# Editing a minibinder against an antibiotic biosynthesis monooxygenase

The target was an antibiotic biosynthesis monooxygenase from Actinomycetota, or possibly one domain of it.

Target sequence: MPSVVKINVLTVPAEQRETLEKRFASRAGVVENSDGFEWFELLRPVDGTDNYLVYTRWRDEAAFQAWMEGPMKQAHQGGGDRPRPAASDSSVWTFEVLQQTGPKTDS

Starting binder: SLKERLLAELFRRHEEFMDPVDRQVDRVKARARRLRAAGEFTAAARAEFYEAMESLFRITLMAYSLLTRQMNRIERMQ

This is the structural model for those sequences.
Amino acid sequence: MPSVVKINVLTVPAEQRETLEKRFASRAGVVENSDGFEWFELLRPVDGTDNYLVYTRWRDEAAFQAWMEGPMKQAHQGGGDRPRPAASDSSVWTFEVLQQTGPKTDS
Amino acid sequence: SLKERLLAELFRRHEEFMDPVDRQVDRVKARARRLRAAGEFTAAARAEFYEAMESLFRITLMAYSLLTRQMNRIERMQ
Repeated sequence: MPSVVKINVLTVPAEQRETLEKRFASRAGVVENSDGFEWFELLRPVDGTDNYLVYTRWRDEAAFQAWMEGPMKQAHQGGGDRPRPAASDSSVWTFEVLQQTGPKTDS
Repeated sequence: SLKERLLAELFRRHEEFMDPVDRQVDRVKARARRLRAAGEFTAAARAEFYEAMESLFRITLMAYSLLTRQMNRIERMQ
């Protein structure tokens, strides 16, 4: 099954851009400990859009949903059978990874 | 500009979006103080700190996503 990309599209007032960047900067090194996590990027708009993008990539949708719910969410879910709107906001884009290539590795 | 003023007003009206973020920062600070007081980095104390940091990331993301949703509604009104 292909990896899943979740992009939170954030509209941020100009006077709040530095604050957002500082708030996310202290957190980048921790999310990678989540099961199924693959990649994170915080993207500042330069041209073409005014929106920040918070890019995360996960092994599958289930890994993302487990991360979004967190440990305390299991007590609230009562075993995970209750319907719950995950990403109920159109400001989150979801993609499947069809092709991915990294830089070539030298010996 | 007019767009910048509307966005700033939304932020003032919705400052509560950031209250959960600020509260979680306090929890992270408390966990860090426990690690320093213990004099060594125990596995349990380390796990609690990392869990608090991961929760901070989720809470921060949710706060900005909710704010964005409200700003999108304002932009449609224009």

All structures and binding outcomes described here were computed rather than measured.

## Trial 1

T60->I/L61->R changed two neighbors on the binder's second helix. T60 rested against the target's F24, and L61 sat among the target's N8, F24, V54 and W67. The variant was predicted to bind far more weakly than the starting design, and no reliable placement emerged. A charged arginine probably suited that largely nonpolar pocket poorly, although I60 may have contributed.

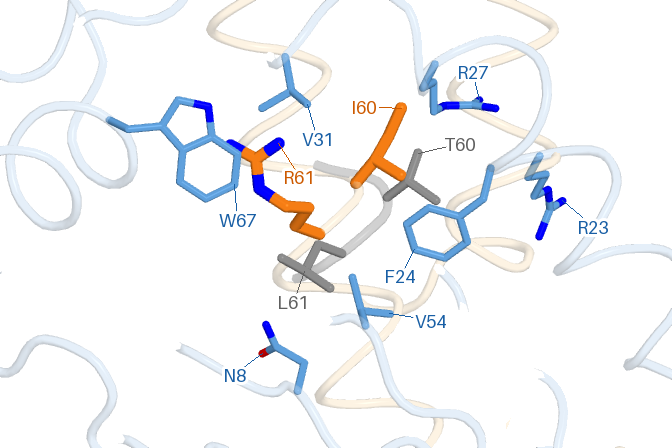
T60->I/L61->R overlaid on the earlier pose, with old side chains gray, new ones orange and target residues, including N8, F24, V54 and W67, blue. In every panel, a dashed line is a polar contact in that particular model; some don't hold up in repeat predictions, and the text doesn't count them.

## Trial 2

Next came F57->W/R58->M. F57 was surrounded by the target's F24, R27, V31, F40 and W67, while R58 lay against target W67 and M68 and hydrogen-bonded to the W67 backbone. The pair was computed to be strongly unfavorable, leaving the binding geometry uncertain. Tryptophan may have crowded the pocket, and methionine could not donate arginine's hydrogen bond.

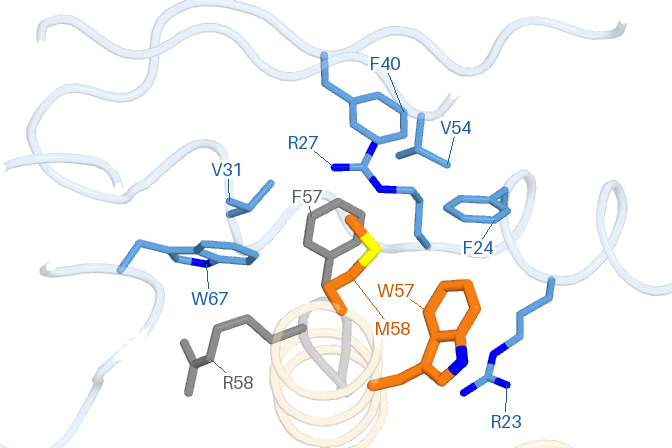
F57->W/R58->M beside target F24, R27, F40 and W67.

## Trial 3

F57->V/Y64->F altered two binder aromatics. F57 filled the pocket by target F24 and W67; Y64 covered target L10, L20, R23 and F24 and hydrogen-bonded to R23. The modelled interface deteriorated sharply, with no dependable pose. Valine's smaller size and poor helix propensity could have mattered, as could the missing tyrosine hydroxyl.

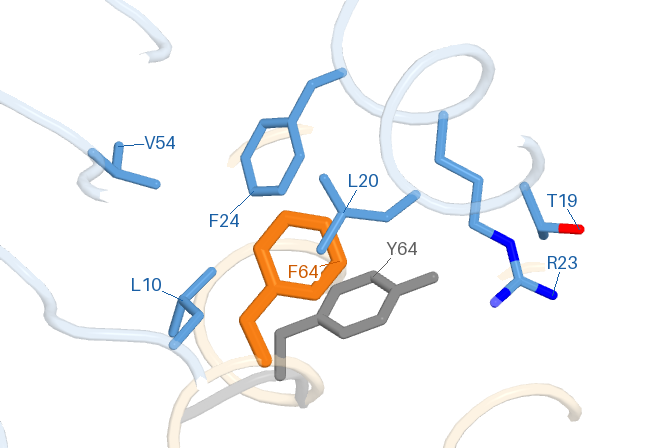
Y64->F overlaid on the earlier pose, near target L10, L20, R23 and F24.

## Trial 4

In E54->Y/L56->Q, the original glutamate touched target V30 and hydrogen-bonded to target S34 and W67, whereas L56 had no lasting contact. The result was expected to be a much weaker binder and could not be placed with confidence. A bulky tyrosine plausibly failed to reproduce the carboxylate's hydrogen bonds, though Q56 might also have disturbed the binder's own packing.

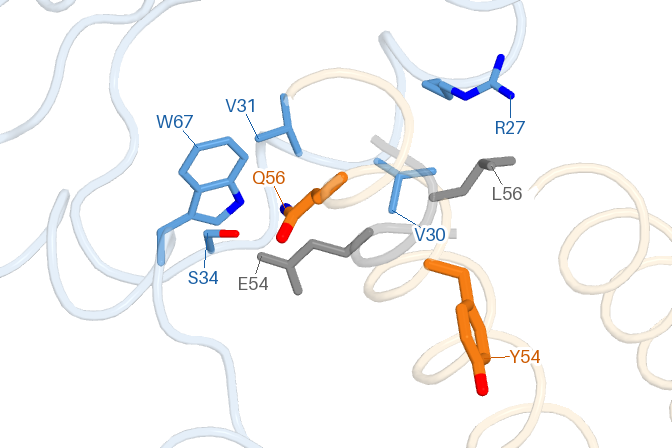
E54->Y/L56->Q superimposed on the earlier pose, with target V30, S34 and W67.

## Trial 5

D22->I/F57->S edited both helices. D22, on the first, only grazed target R23, while F57 nestled among target F24, F40 and W67. Binding was predicted to be far weaker, and the complex had no well-defined arrangement. Serine probably left the pocket underfilled, while isoleucine removed a negative charge near the target's arginines.

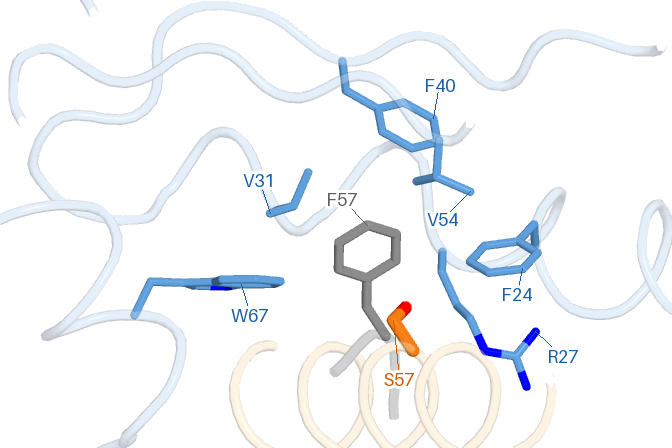
F57->S laid onto the earlier pose, among target F24, V31, F40 and W67.

## Trial 6

M62->L/M71->R replaced two methionines on the second helix: M62 leaned on target M68, and M71 on target T11. The variant was predicted to bind much more tightly and became the running best, so both edits were carried forward.

L62 made no steady contact, and R71 merely brushed T11. Elsewhere, binder F11 gained a backbone hydrogen bond with target Q16 and binder Y64 reached target V12, while binder T68 lost its packing against T11. These shifts did not clearly explain the gain or show which edit caused it.

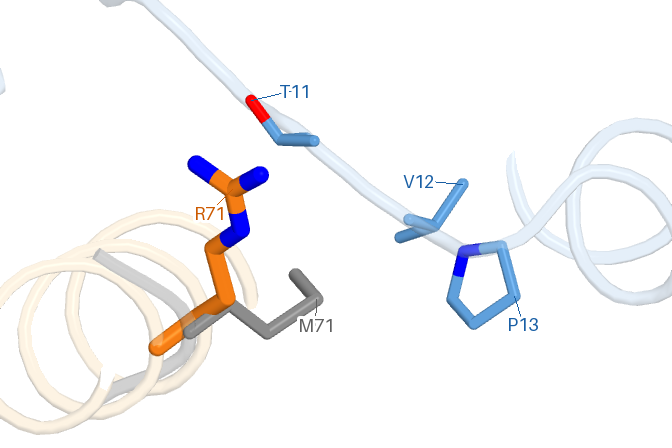
M71->R next to target T11, V12 and P13.

## Trial 7

E51->A/E54->G removed two carboxylates from the second helix. E51 had no persistent target partner, but E54 hydrogen-bonded to target S34 and W67. Against the new running best, this was computed to be highly unfavorable, and no trustworthy pose resulted. Glycine could not supply those side-chain bonds and may also have loosened the helix.

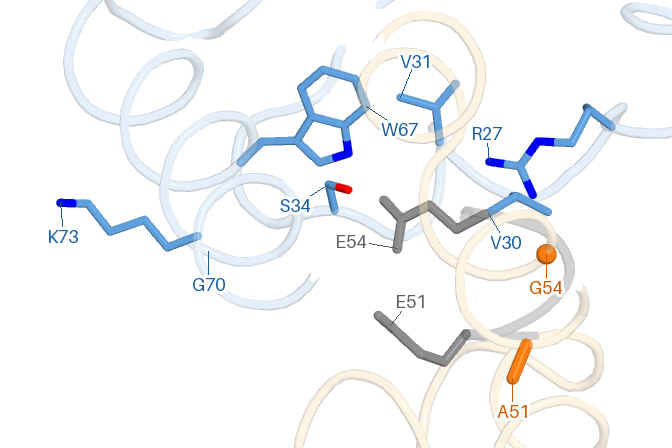
E51->A/E54->G with target V30, S34, W67 and K73.

## Trial 8

E54->W/N72->T replaced the same partner of target S34 and W67, along with an asparagine that skimmed target S90. The modelled interface deteriorated severely, leaving no reliable contacts to inspect. Tyrosine, glycine and tryptophan at 54 had all accompanied large losses. That suggested a need for glutamate's hydrogen bonding, although each came with a second edit.

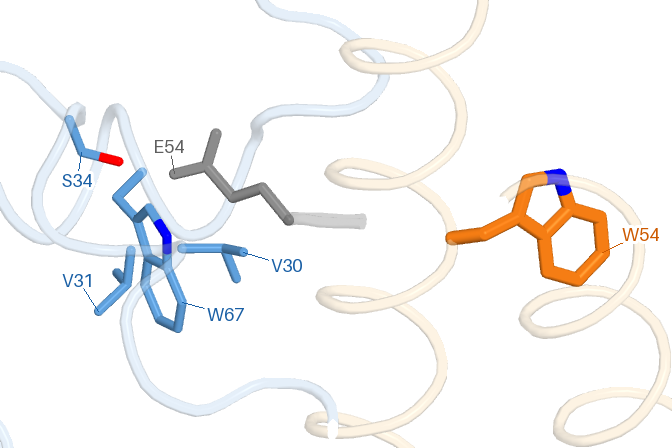
E54->W overlaid on the earlier pose, beside target V30, V31, S34 and W67.

## Trial 9

Before M53->L/R58->M, M53 lightly touched target S26, R27 and V30, and R58 lay against target W67. The variant was expected to be a far weaker binder, and its position on the target was unresolved. R58->M was shared with trial 2, which cast suspicion on losing arginine's polar tip without clearing L53.

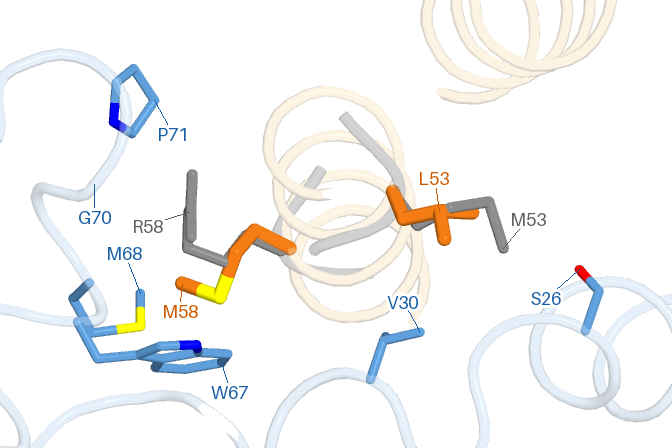
M53->L/R58->M laid onto the earlier pose, near target S26, V30, W67 and M68.

## Trial 10

R69->Q/R71->M exchanged an arginine salt-bridged to target D89 and another at the edge of target T11. Predicted binding weakened greatly.

Q69 contacted target P85 and D89 and hydrogen-bonded to target S91, and the restored M71 settled against T11. Binder F11 lost its backbone bond with target Q16, while binder M18 and Y64 lost their packing on target R23 and V12, respectively. The neutral contacts may not have compensated for the salt bridge, but the reversion at 71 could also have been responsible.

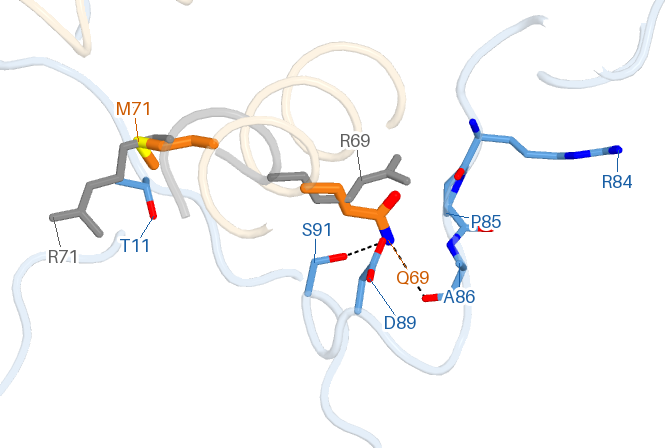
R69->Q/R71->M with target T11, P85, D89 and S91.

## Trial 11

M18->S/F57->D made two hydrophobic positions polar. M18, on the first helix, rested on target R23, and F57 contacted target F24, F40 and W67. Predicted binding was essentially unchanged, and the running best was kept.

S18 only grazed R23, and D57 lay against target R27. Binder D22 gained packing on R23 and a salt bridge with R27, and binder K29 hydrogen-bonded to the target's S26 backbone. Binder F11 and H14 lost interactions with target Q16. The new polar contacts, plus an acid near R27, may have offset the missing ring. F57 was thus replaceable in this setting, so pocket filling alone could not explain every result at 57.

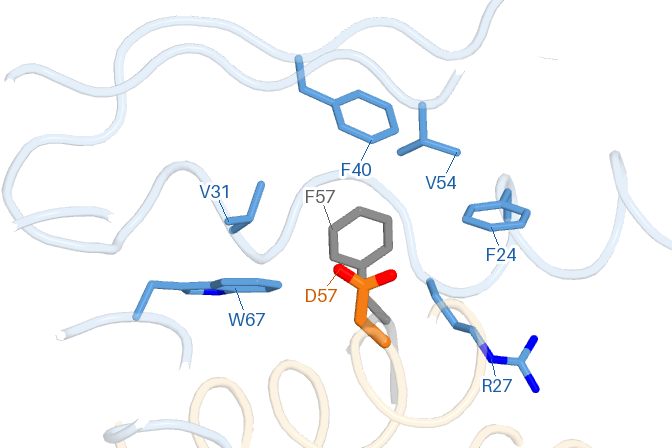
F57->D among target F24, R27, F40 and W67.

## Trial 12

M18->G/R69->K changed the methionine on target R23 and the arginine paired with target D89. The combination was computed to be very unfavorable and yielded no convincing pose. Glycine may have destabilized the first helix, or lysine, despite keeping the charge, may have lacked arginine's reach and bonding geometry.

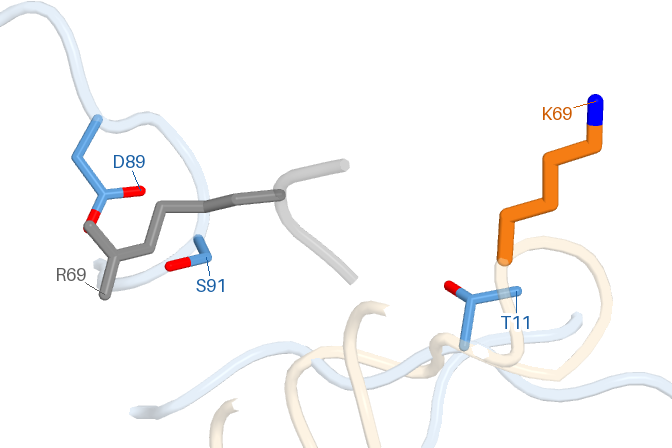
R69->K superimposed on the earlier pose, near target T11, D89 and S91.

## Trial 13

F11->E/Y64->D swapped two aromatics for acids. F11 touched target V12 and P13 and made a backbone hydrogen bond with target Q16; Y64 spanned target L10, V12, L20, R23 and F24. The variant was expected to bind about as well as the running best and was not carried forward.

E11 hydrogen-bonded to Q16, D64 retained only L10, and binder H14 left Q16. Meanwhile, binder D22 formed a salt bridge with target R27, binder V25 leaned on that arginine, and binder K29 bonded to the target's S26 backbone. As in trial 11, the first helix seemed to compensate for lost aromatic packing.

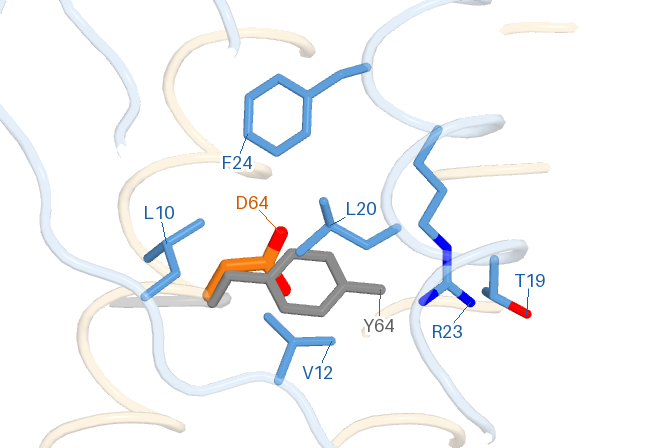
Y64->D beside target L10, V12, L20, R23 and F24.

## Trial 14

E51->V/R58->I introduced two beta-branched residues into the second helix. E51 had no regular target contact, while R58 rested on target W67. The modelled interface deteriorated drastically, with no secure placement. Isoleucine, like methionine, lacked arginine's charge and hydrogen-bond donors, and both new residues may have strained the helix.

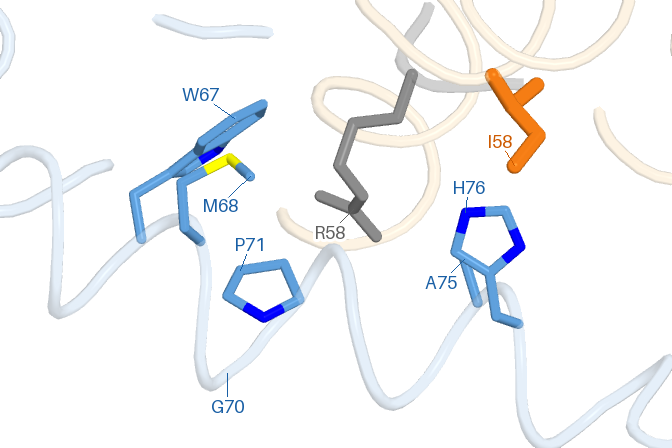
R58->I near target W67, M68, G70 and P71.

## Trial 15

L56->W/T60->W placed large rings one helical turn apart. L56 had no stable contact, and T60 sat against target R23 and F24. This design was predicted to bind much more weakly.

W56 found no steady partner, and W60 kept R23 but not F24. Binder R58 regained its hydrogen bond to the target's W67 backbone, while binder F11 and H14 lost interactions with target Q16. Together with trial 1, this hinted that position 60 suited a small polar residue, though neither trial isolated it.

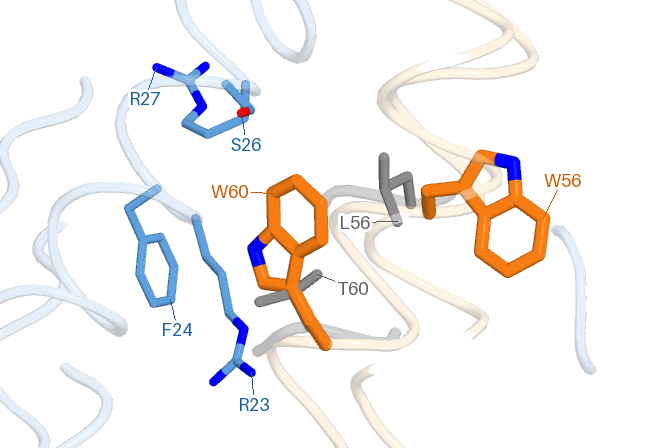
L56->W/T60->W with target R23, F24, S26 and R27.

## Trial 16

E16->R/F49->Y reversed a charge on the first helix and added a hydroxyl on the second. Neither original residue consistently touched the target. The modelled interface improved greatly, and the variant became the running best.

Neither R16 nor Y49 made steady contact. Instead, binder D22 salt-bridged to target R27, binder V25 packed against it, and binder K29 hydrogen-bonded to the target's S26 backbone. Target Q16 lost its bond with binder F11 and its contact with binder H14. The edits may have acted indirectly by shifting the first helix. However, the same contacts appeared in trial 13 without a net gain, so their benefit may have depended on keeping the aromatic packing.

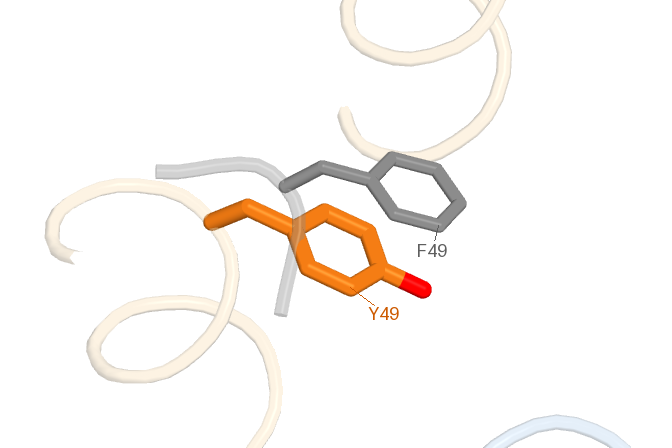
F49->Y, with no target residue close enough to be drawn.

## The final design and what the predictions favored

The best design came from trial 16. It carried E16->R/F49->Y/M62->L/M71->R and was expected to be a far stronger binder than the start, with a confidently modelled interface.

Final binder: SLKERLLAELFRRHERFMDPVDRQVDRVKARARRLRAAGEFTAAARAEYYEAMESLFRITLLAYSLLTRQRNRIERMQ

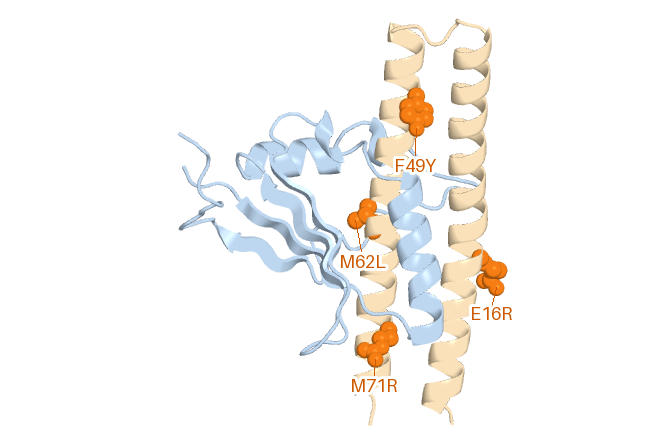
The final complex, with the target pale blue, the binder pale orange and side chains that differ from the start as orange spheres.

The predictions favored a helix laying hydrophobic side chains around target F24: binder F57 toward target F40 and W67, L61 toward target V54, and Y64 across target L10 and L20. Polar binder residues flanked this core, with E54 bonding to target S34 and W67, T60 to target R27, S65 to target N8, and T68 to the target's T11 backbone. Binder R58 covered target W67 and M68. On the first helix, the acids E15 and D22 paired with target R23, and D22 also with R27, supported by binder M18, V25 and K29.

Although edits always came in pairs, the predictions argued against replacing binder E54, R58 or R69 (despite R69 lacking a steady final contact), adding bulk at 60, or burying a charge at 61. Acids at 57 or 64 were tolerated alongside new first-helix contacts, but brought no gain. Both predicted improvements left the core intact and changed residues at or beyond its edge.